A tryptophan, just after a cysteine and a proline at the start of a helix, is the landmark of this site on the target, a bacterial glutaredoxin family protein.

Target sequence: MNIAIYKKTGCPWAAAVAAFLKAQDIPFEERDMTQNPDFKREVEEKSGQSKSPTLIIDGEVLPNASVEQVFEVLQKKK

Starting binder: MSKSKKKKKLRKEEAKELLEDMQKEFEEEMKQFEKLVEDAAGSSGNGDDLEDLIEEFEEYKQAYPRQLRIVMKLLLKALEQ

The two are predicted to dock like this:
Amino acid sequence: MNIAIYKKTGCPWAAAVAAFLKAQDIPFEERDMTQNPDFKREVEEKSGQSKSPTLIIDGEVLPNASVEQVFEVLQKKK
Amino acid sequence: MSKSKKKKKLRKEEAKELLEDMQKEFEEEMKQFEKLVEDAAGSSGNGDDLEDLIEEFEEYKQAYPRQLRIVMKLLLKALEQ
Repeated sequence: MNIAIYKKTGCPWAAAVAAFLKAQDIPFEERDMTQNPDFKREVEEKSGQSKSPTLIIDGEVLPNASVEQVFEVLQKKK
Repeated sequence: MSKSKKKKKLRKEEAKELLEDMQKEFEEEMKQFEKLVEDAAGSSGNGDDLEDLIEEFEEYKQAYPRQLRIVMKLLLKALEQ
């Protein structure tokens, strides 16, 4: 499973998703758009927006993602 | 001690430890955000960007406790399966 989290520095919604994944030993990469504008460009290209967080899970784009959305997606993969 | 009691105890302790790590990481992220605000305020070019950063900082501070509660709730649901 490949997970990328595009986020702004300090975003609590992104932190919630990261903690939820970490608690379940699910690996992920954080891509901070505030510190690297290339990440902002990437997520805009893939999703048409750059709200934090935007997740890409095995190619599936979750724009403006919530922990509840992530929970539902992970339930399908069980 | 039964296996189910032992398993629940380990998961609860692991969940608590990870939530404490989340708080620590959030505090570190907010320090980086304060640095962004300081850098913006240090330039003579005041503007909408600085006001937007300050509003975002306050919004983030207010949102964090609710997000932590939601994570705890969903984590307990996920660990039951």

The binder is an 81-residue minibinder with two helices. Helix 1 runs past the target's A15, A16 and A19 and forms salt bridges with its K7 and K22. Helix 2 stretches from the target's P12 and W13 to its F20, V67 and F71. All structures and binding outcomes here are predictions, with no experimental measurements behind them. Each trial edits the best binder so far, called the reference, and is compared with it.

## Trial 1: Y60T

Y60T, in helix 2, is predicted to weaken binding greatly. The tyrosine lies across the target's G10, C11, P12 and W13, where a loop turns into a helix. With threonine, the binder cannot be placed reliably. A short, branched side chain probably cannot cover the surface that the ring does. The reference keeps Y60.

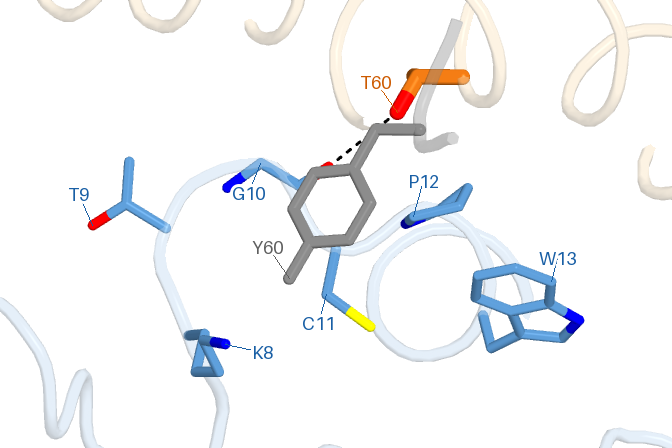
Y60T, with the old side chain in gray, the new one in orange and target residues K8 through W13 in blue. Dashes in these pictures mark polar contacts in a single prediction; the description keeps to bonds found in a majority of the models.

## Trial 2: A78V

Near the end of helix 2, A78V is predicted to strengthen binding. Alanine only grazes the target's Q24 and F71, whereas valine rests against both and reaches F20. Its extra methyl groups likely fill space beside the aromatic rings and bury more nonpolar surface. This design becomes the reference.

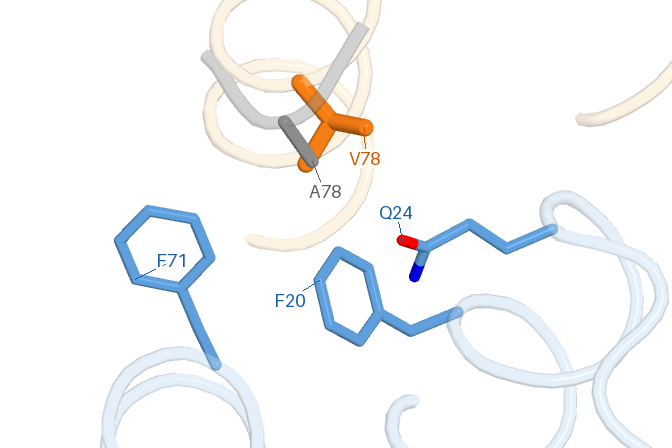
A78V beside the target's F20, Q24 and F71.

## Trial 3: S2N

S2N is predicted to leave binding about the same and is not kept. The position lies in the binder's opening loop, where neither serine nor asparagine makes lasting contact with the target.

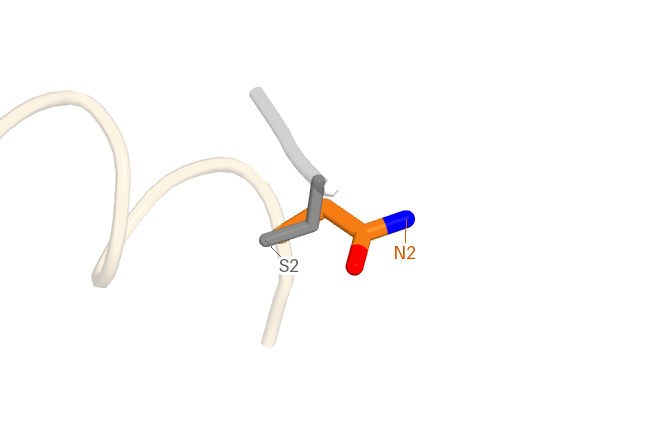
S2N, with no target residue close enough to draw.

## Trial 4: M22Y and L75F

Together, M22Y and L75F are predicted to weaken binding. In helix 1, methionine touches the target's A19; tyrosine adds A15, A16 and a hydrogen bond to the P12 backbone. In helix 2, phenylalanine meets the same target residues as leucine: F20, A23 and Q24. Elsewhere, binder Q32 gains target T9, while binder Y64 loses target P12. The larger rings may shift how the helices sit, but neither can be blamed alone. Both edits are dropped.

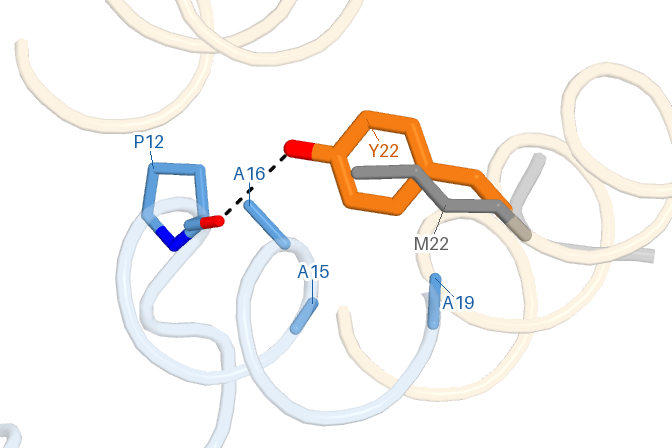
M22Y beside the target's P12, A15, A16 and A19.

## Trial 5: Q67N

Q67N shortens a helix 2 side chain by one carbon and is predicted to weaken binding. Asparagine retains glutamine's contacts with the target's P12 and W13 and adds A16, so the contacts do not explain the loss. Q67 stays.

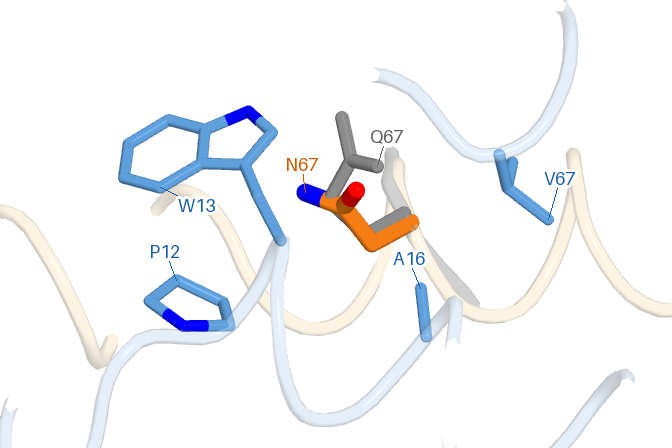
Q67N among the target's P12, W13, A16 and V67.

## Trial 6: E29Q and Y60V

The pair E29Q and Y60V is predicted to weaken binding sharply and is discarded. From helix 1, E29 forms a salt bridge with the target's K7 and a hydrogen bond to its G10 backbone; neutral glutamine loses both. Valine holds only target P12 from the tyrosine's patch, and binder E59 leaves target W13. Either edit could contribute, since one removes a charge pair and the other a broad ring.

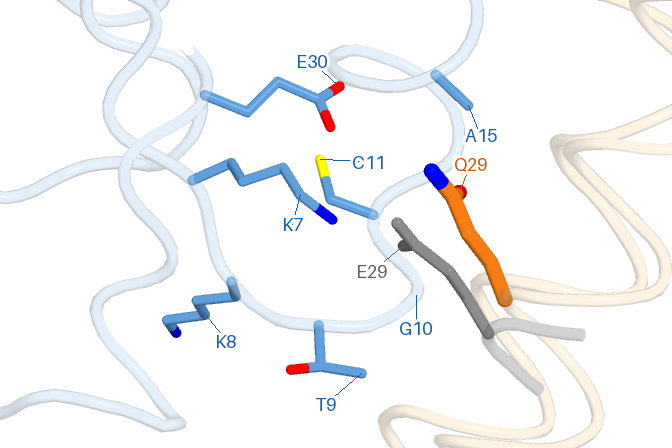
E29Q near the target's K7 through C11, A15 and E30.

## Trial 7: F26L

Predicted binding hardly moves with F26L in helix 1. Phenylalanine skims the target's G10 and P12, while leucine sits against both and A15. Binder E29 and Q32 gain target T9, but binder Y64 and V71 lose target P12 and V67, respectively. Gains and losses may cancel, and F26 remains.

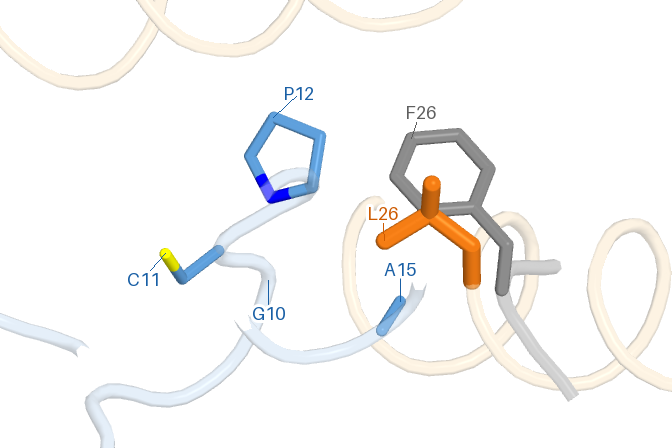
F26L beside the target's G10, C11, P12 and A15.

## Trial 8: S4G

S4G, at the start of helix 1, is predicted to make little difference to binding. Neither residue holds a steady contact with the target. Binder Q32 and L36 pick up target T9 and T34 without evident benefit, and the reference stands.

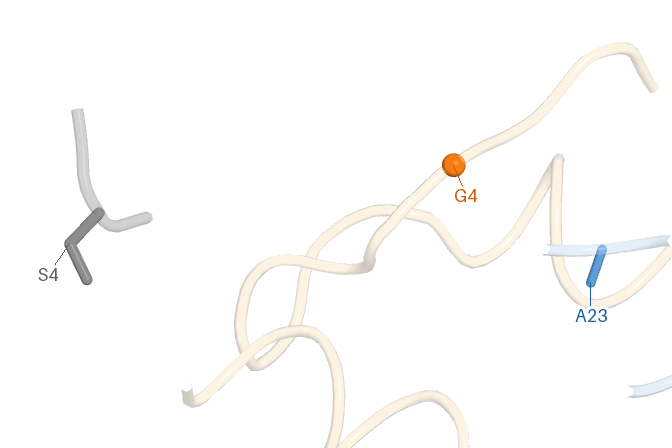
S4G and the target's A23, with the old binder laid onto the new pose.

## Trial 9: E29D and Y60T

Combining E29D with Y60T is predicted to weaken binding greatly. Aspartate keeps the negative charge yet loses the links to the target's K7 and G10, perhaps for lack of reach. Threonine touches only target P12, and binder E59 loses target W13. Y60T was already very damaging alone, so the cost of E29D is unknown. Neither is kept.

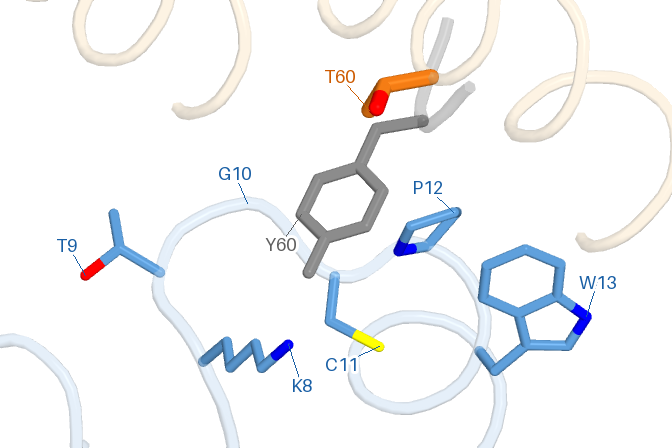
Y60T beside target residues K8 through W13.

## Trial 10: E59D and V78I

With E59D and V78I, both in helix 2, binding is predicted to stay level. Aspartate gives up glutamate's contact with the target's W13, while isoleucine meets the target's F20, Q24 and F71 just as valine does. Unless the effects offset each other, the E59 contact matters little and position 78 accepts either branched side chain. The reference is unchanged.

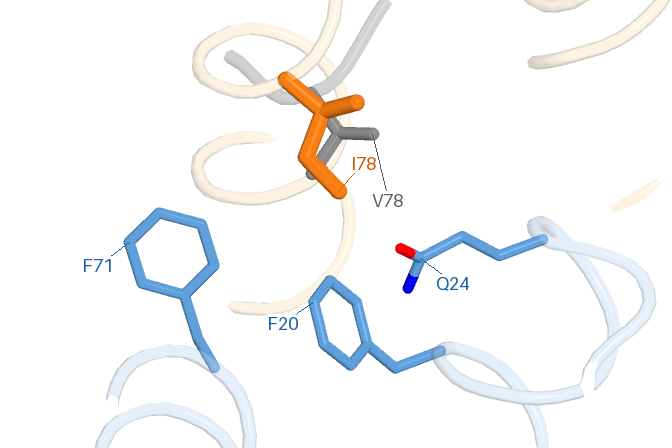
V78I beside the target's F20, Q24 and F71.

## Trial 11: A63W

A63W, in helix 2, is predicted to weaken binding severely and is rejected. Alanine sits against the target's P12 and W13; with tryptophan, no dependable arrangement of the complex emerges. The double ring is probably too large for this space.

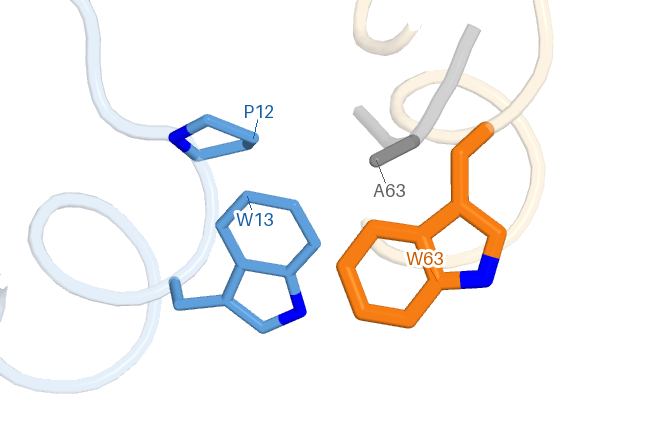
A63W by the target's P12 and W13, with the variant laid onto the earlier design's pose.

## Trial 12: Y60L and L75I

Y60L with L75I is predicted to weaken binding by a wide margin. In the reference, Y60 covers the target's G10 through W13, and L75 meets its F20, A23 and Q24. The variant's placement is too uncertain to assign contacts. Earlier trials point toward the missing tyrosine, although L75I may contribute. Both edits are dropped.

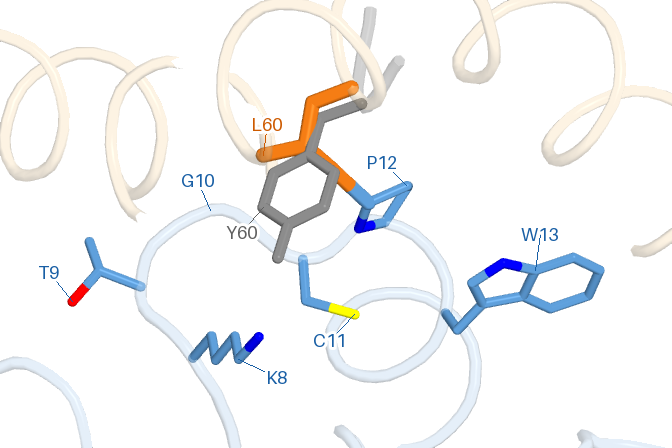
Y60L beside target residues K8 through W13.

## Trial 13: M30N and L74F

M30N and L74F are jointly predicted to weaken binding and are set aside. In helix 1, asparagine loses methionine's faint contact with target G10. In helix 2, phenylalanine keeps leucine's target partners, F20, V67, E68 and F71, but binder I70 loses target E68 and binder V71 loses target V67. The ring may lift the neighboring turn away, though its effect is not isolated.

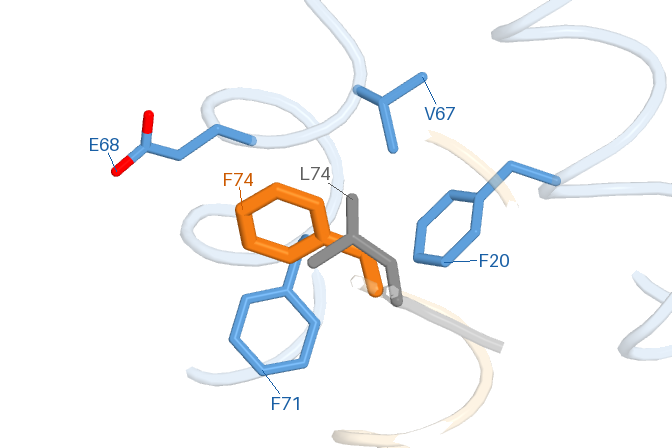
L74F among the target's F20, V67, E68 and F71.

## Trial 14: F33Y and L74V

Pairing F33Y with L74V is predicted to weaken binding. Either ring at helix 1 position 33 only brushes target T9. Valine keeps leucine's partners, yet binder I70 and V71 both lose target V67, and I70 also loses target E68. Similar losses accompany a larger and a smaller residue at 74, suggesting that leucine's shape seats this stretch best. Neither edit is retained.

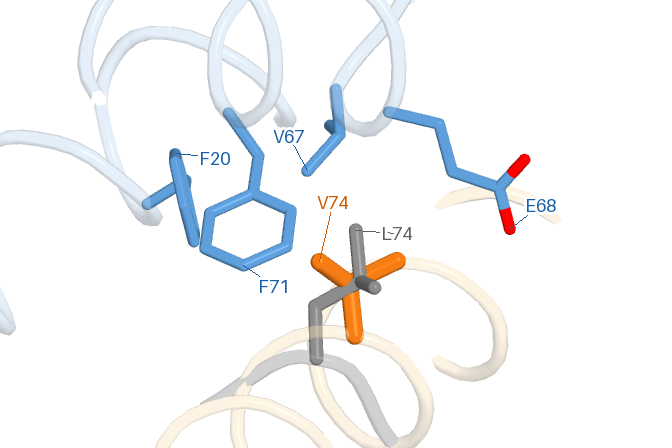
L74V among the target's F20, V67, E68 and F71.

## Trial 15: E25M

In helix 1, E25M is predicted to strengthen binding. Glutamate forms a salt bridge with the target's K22, whereas methionine lies along its A18, A19 and K22. Binder F26 gains target A16 and A19, and binder L36 gains target T34, while binder E59 loses target W13. Covering alanines and the lysine's carbon chain is plausibly worth more than a charge pair that competes with water. E25M joins A78V in the reference.

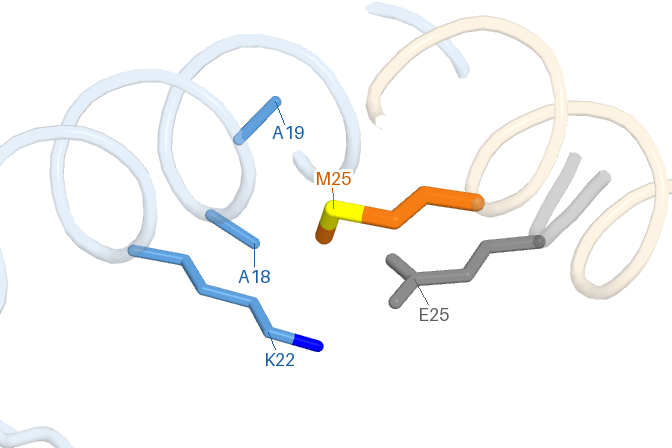
E25M beside the target's A18, A19 and K22.

## Trial 16: V71A and L75Y

The helix 2 edits V71A and L75Y are predicted to weaken binding. Alanine keeps target A16 but loses F20 and V67. Tyrosine retains leucine's partners and adds a hydrogen bond to the target's A23 backbone. Binder K77 gains target F71, while binder L18, Y64 and Q67 lose contacts with target alanines. Lost nonpolar packing may outweigh the new bond, and both edits are discarded.

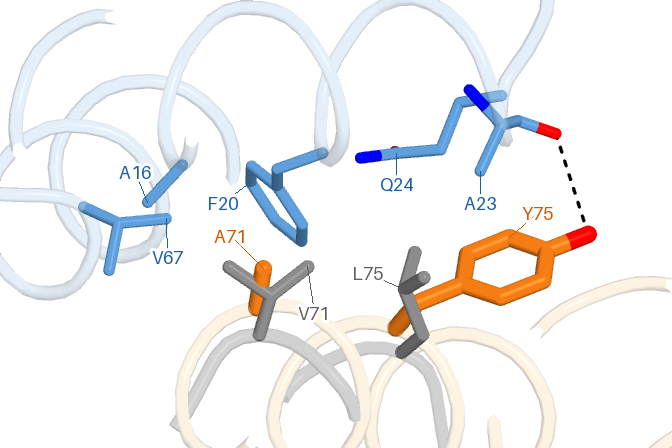
L75Y and V71A near the target's A16, F20, A23, Q24 and V67.

## Trial 17: M22V and A63H

M22V together with A63H is predicted to strengthen binding. Valine keeps methionine's contact with target A19, and histidine keeps alanine's with target P12 and W13. Binder E29 gains target A15 but nears the like-charged D32; binder F33 settles against target T9, and binder V71 loses target F20. Histidine's single ring may fit where tryptophan's bulk did not, though the credit cannot be divided between the edits. Both enter the reference.

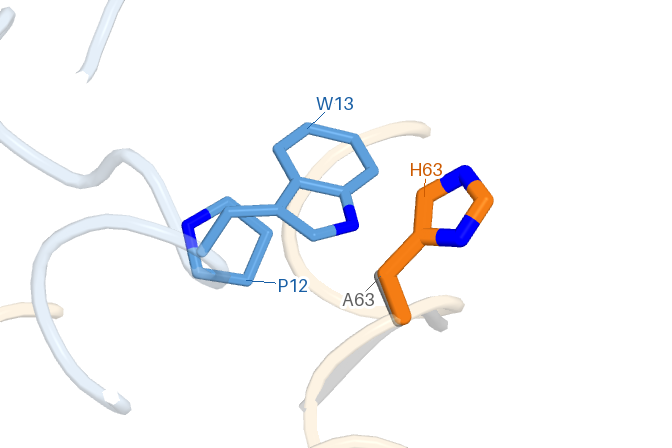
A63H beside the target's P12 and W13.

## Trial 18: F33K and Q81H

F33K plus Q81H is predicted to weaken binding greatly. F33 now rests on the target's T9 and G10; lysine keeps G10 and hydrogen bonds to the T9 backbone. At the binder's tip, histidine loses glutamine's glancing contacts with target F71 and Q75. Binder Y64 and I70 also lose target A15 and E68, respectively. These modest changes do not clearly explain so large a drop. The reference stands.

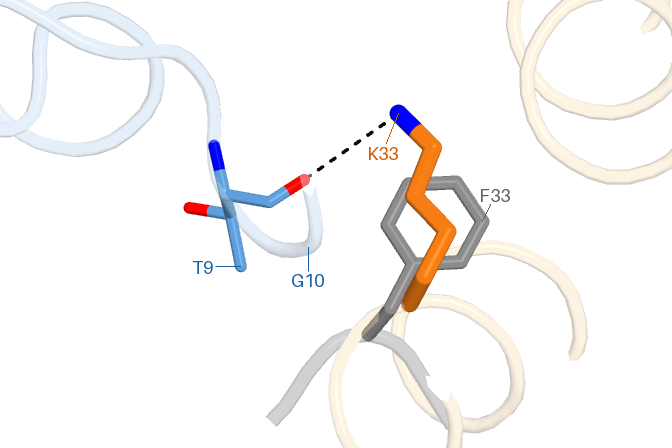
F33K beside the target's T9 and G10.

## Trial 19: S4G

On the current reference, S4G is predicted to leave binding essentially unchanged. This end of helix 1 still makes no lasting target contact with either residue. Binder K77 gains target F71 to no clear effect, and S4 stays.

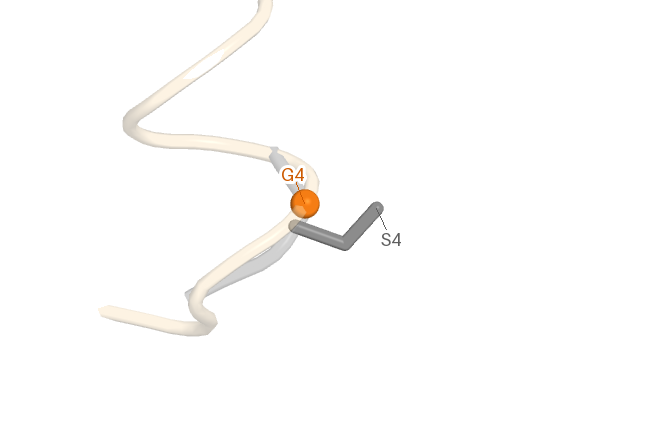
S4G, with no target residue near enough to draw.

## What this target wants

The best design comes from trial 17 and carries M22V, E25M, A63H and A78V. It is predicted to bind far more strongly than the start, and its interface is modelled with confidence.

Final binder: MSKSKKKKKLRKEEAKELLEDVQKMFEEEMKQFEKLVEDAAGSSGNGDDLEDLIEEFEEYKQHYPRQLRIVMKLLLKVLEQ

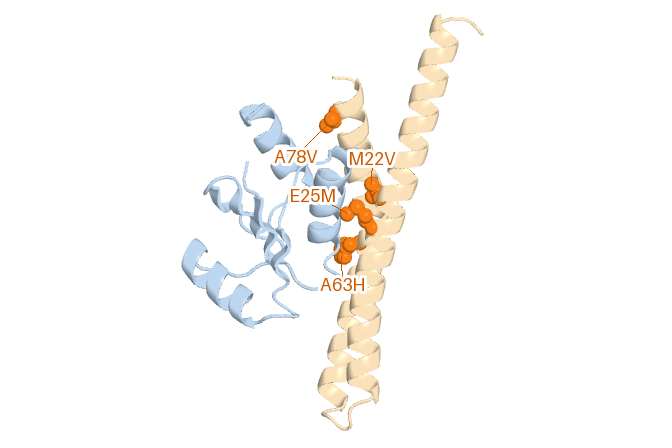
The final complex, with the target pale blue, the binder pale orange and side chains that differ from the start as orange spheres.

Around the target's G10 through W13, the predictions favor tyrosine at binder position 60: every design with threonine, valine or leucine there fares far worse. Nearby, they prefer glutamine to asparagine at 67 and accept alanine or histidine at 63, but not tryptophan. Binder E29 supplies the links to target K7 and G10, although it was never edited alone, and binder E56 pairs with target K8.

Along the target's helices, the predictions favor moderately sized nonpolar side chains. Binder M25 covers target A18, A19 and K22, with binder V22 alongside. Binder V71, L74, L75 and V78 cover the patch around target F20, V67 and F71, and isoleucine also appears acceptable at 78.

On the weaker evidence of paired edits, the predictions discourage aromatic rings at binder positions 22, 74 and 75, smaller residues at 71 and 74, and lysine at 33. The edits at positions 2 and 4, away from the interface, offer no predicted gain.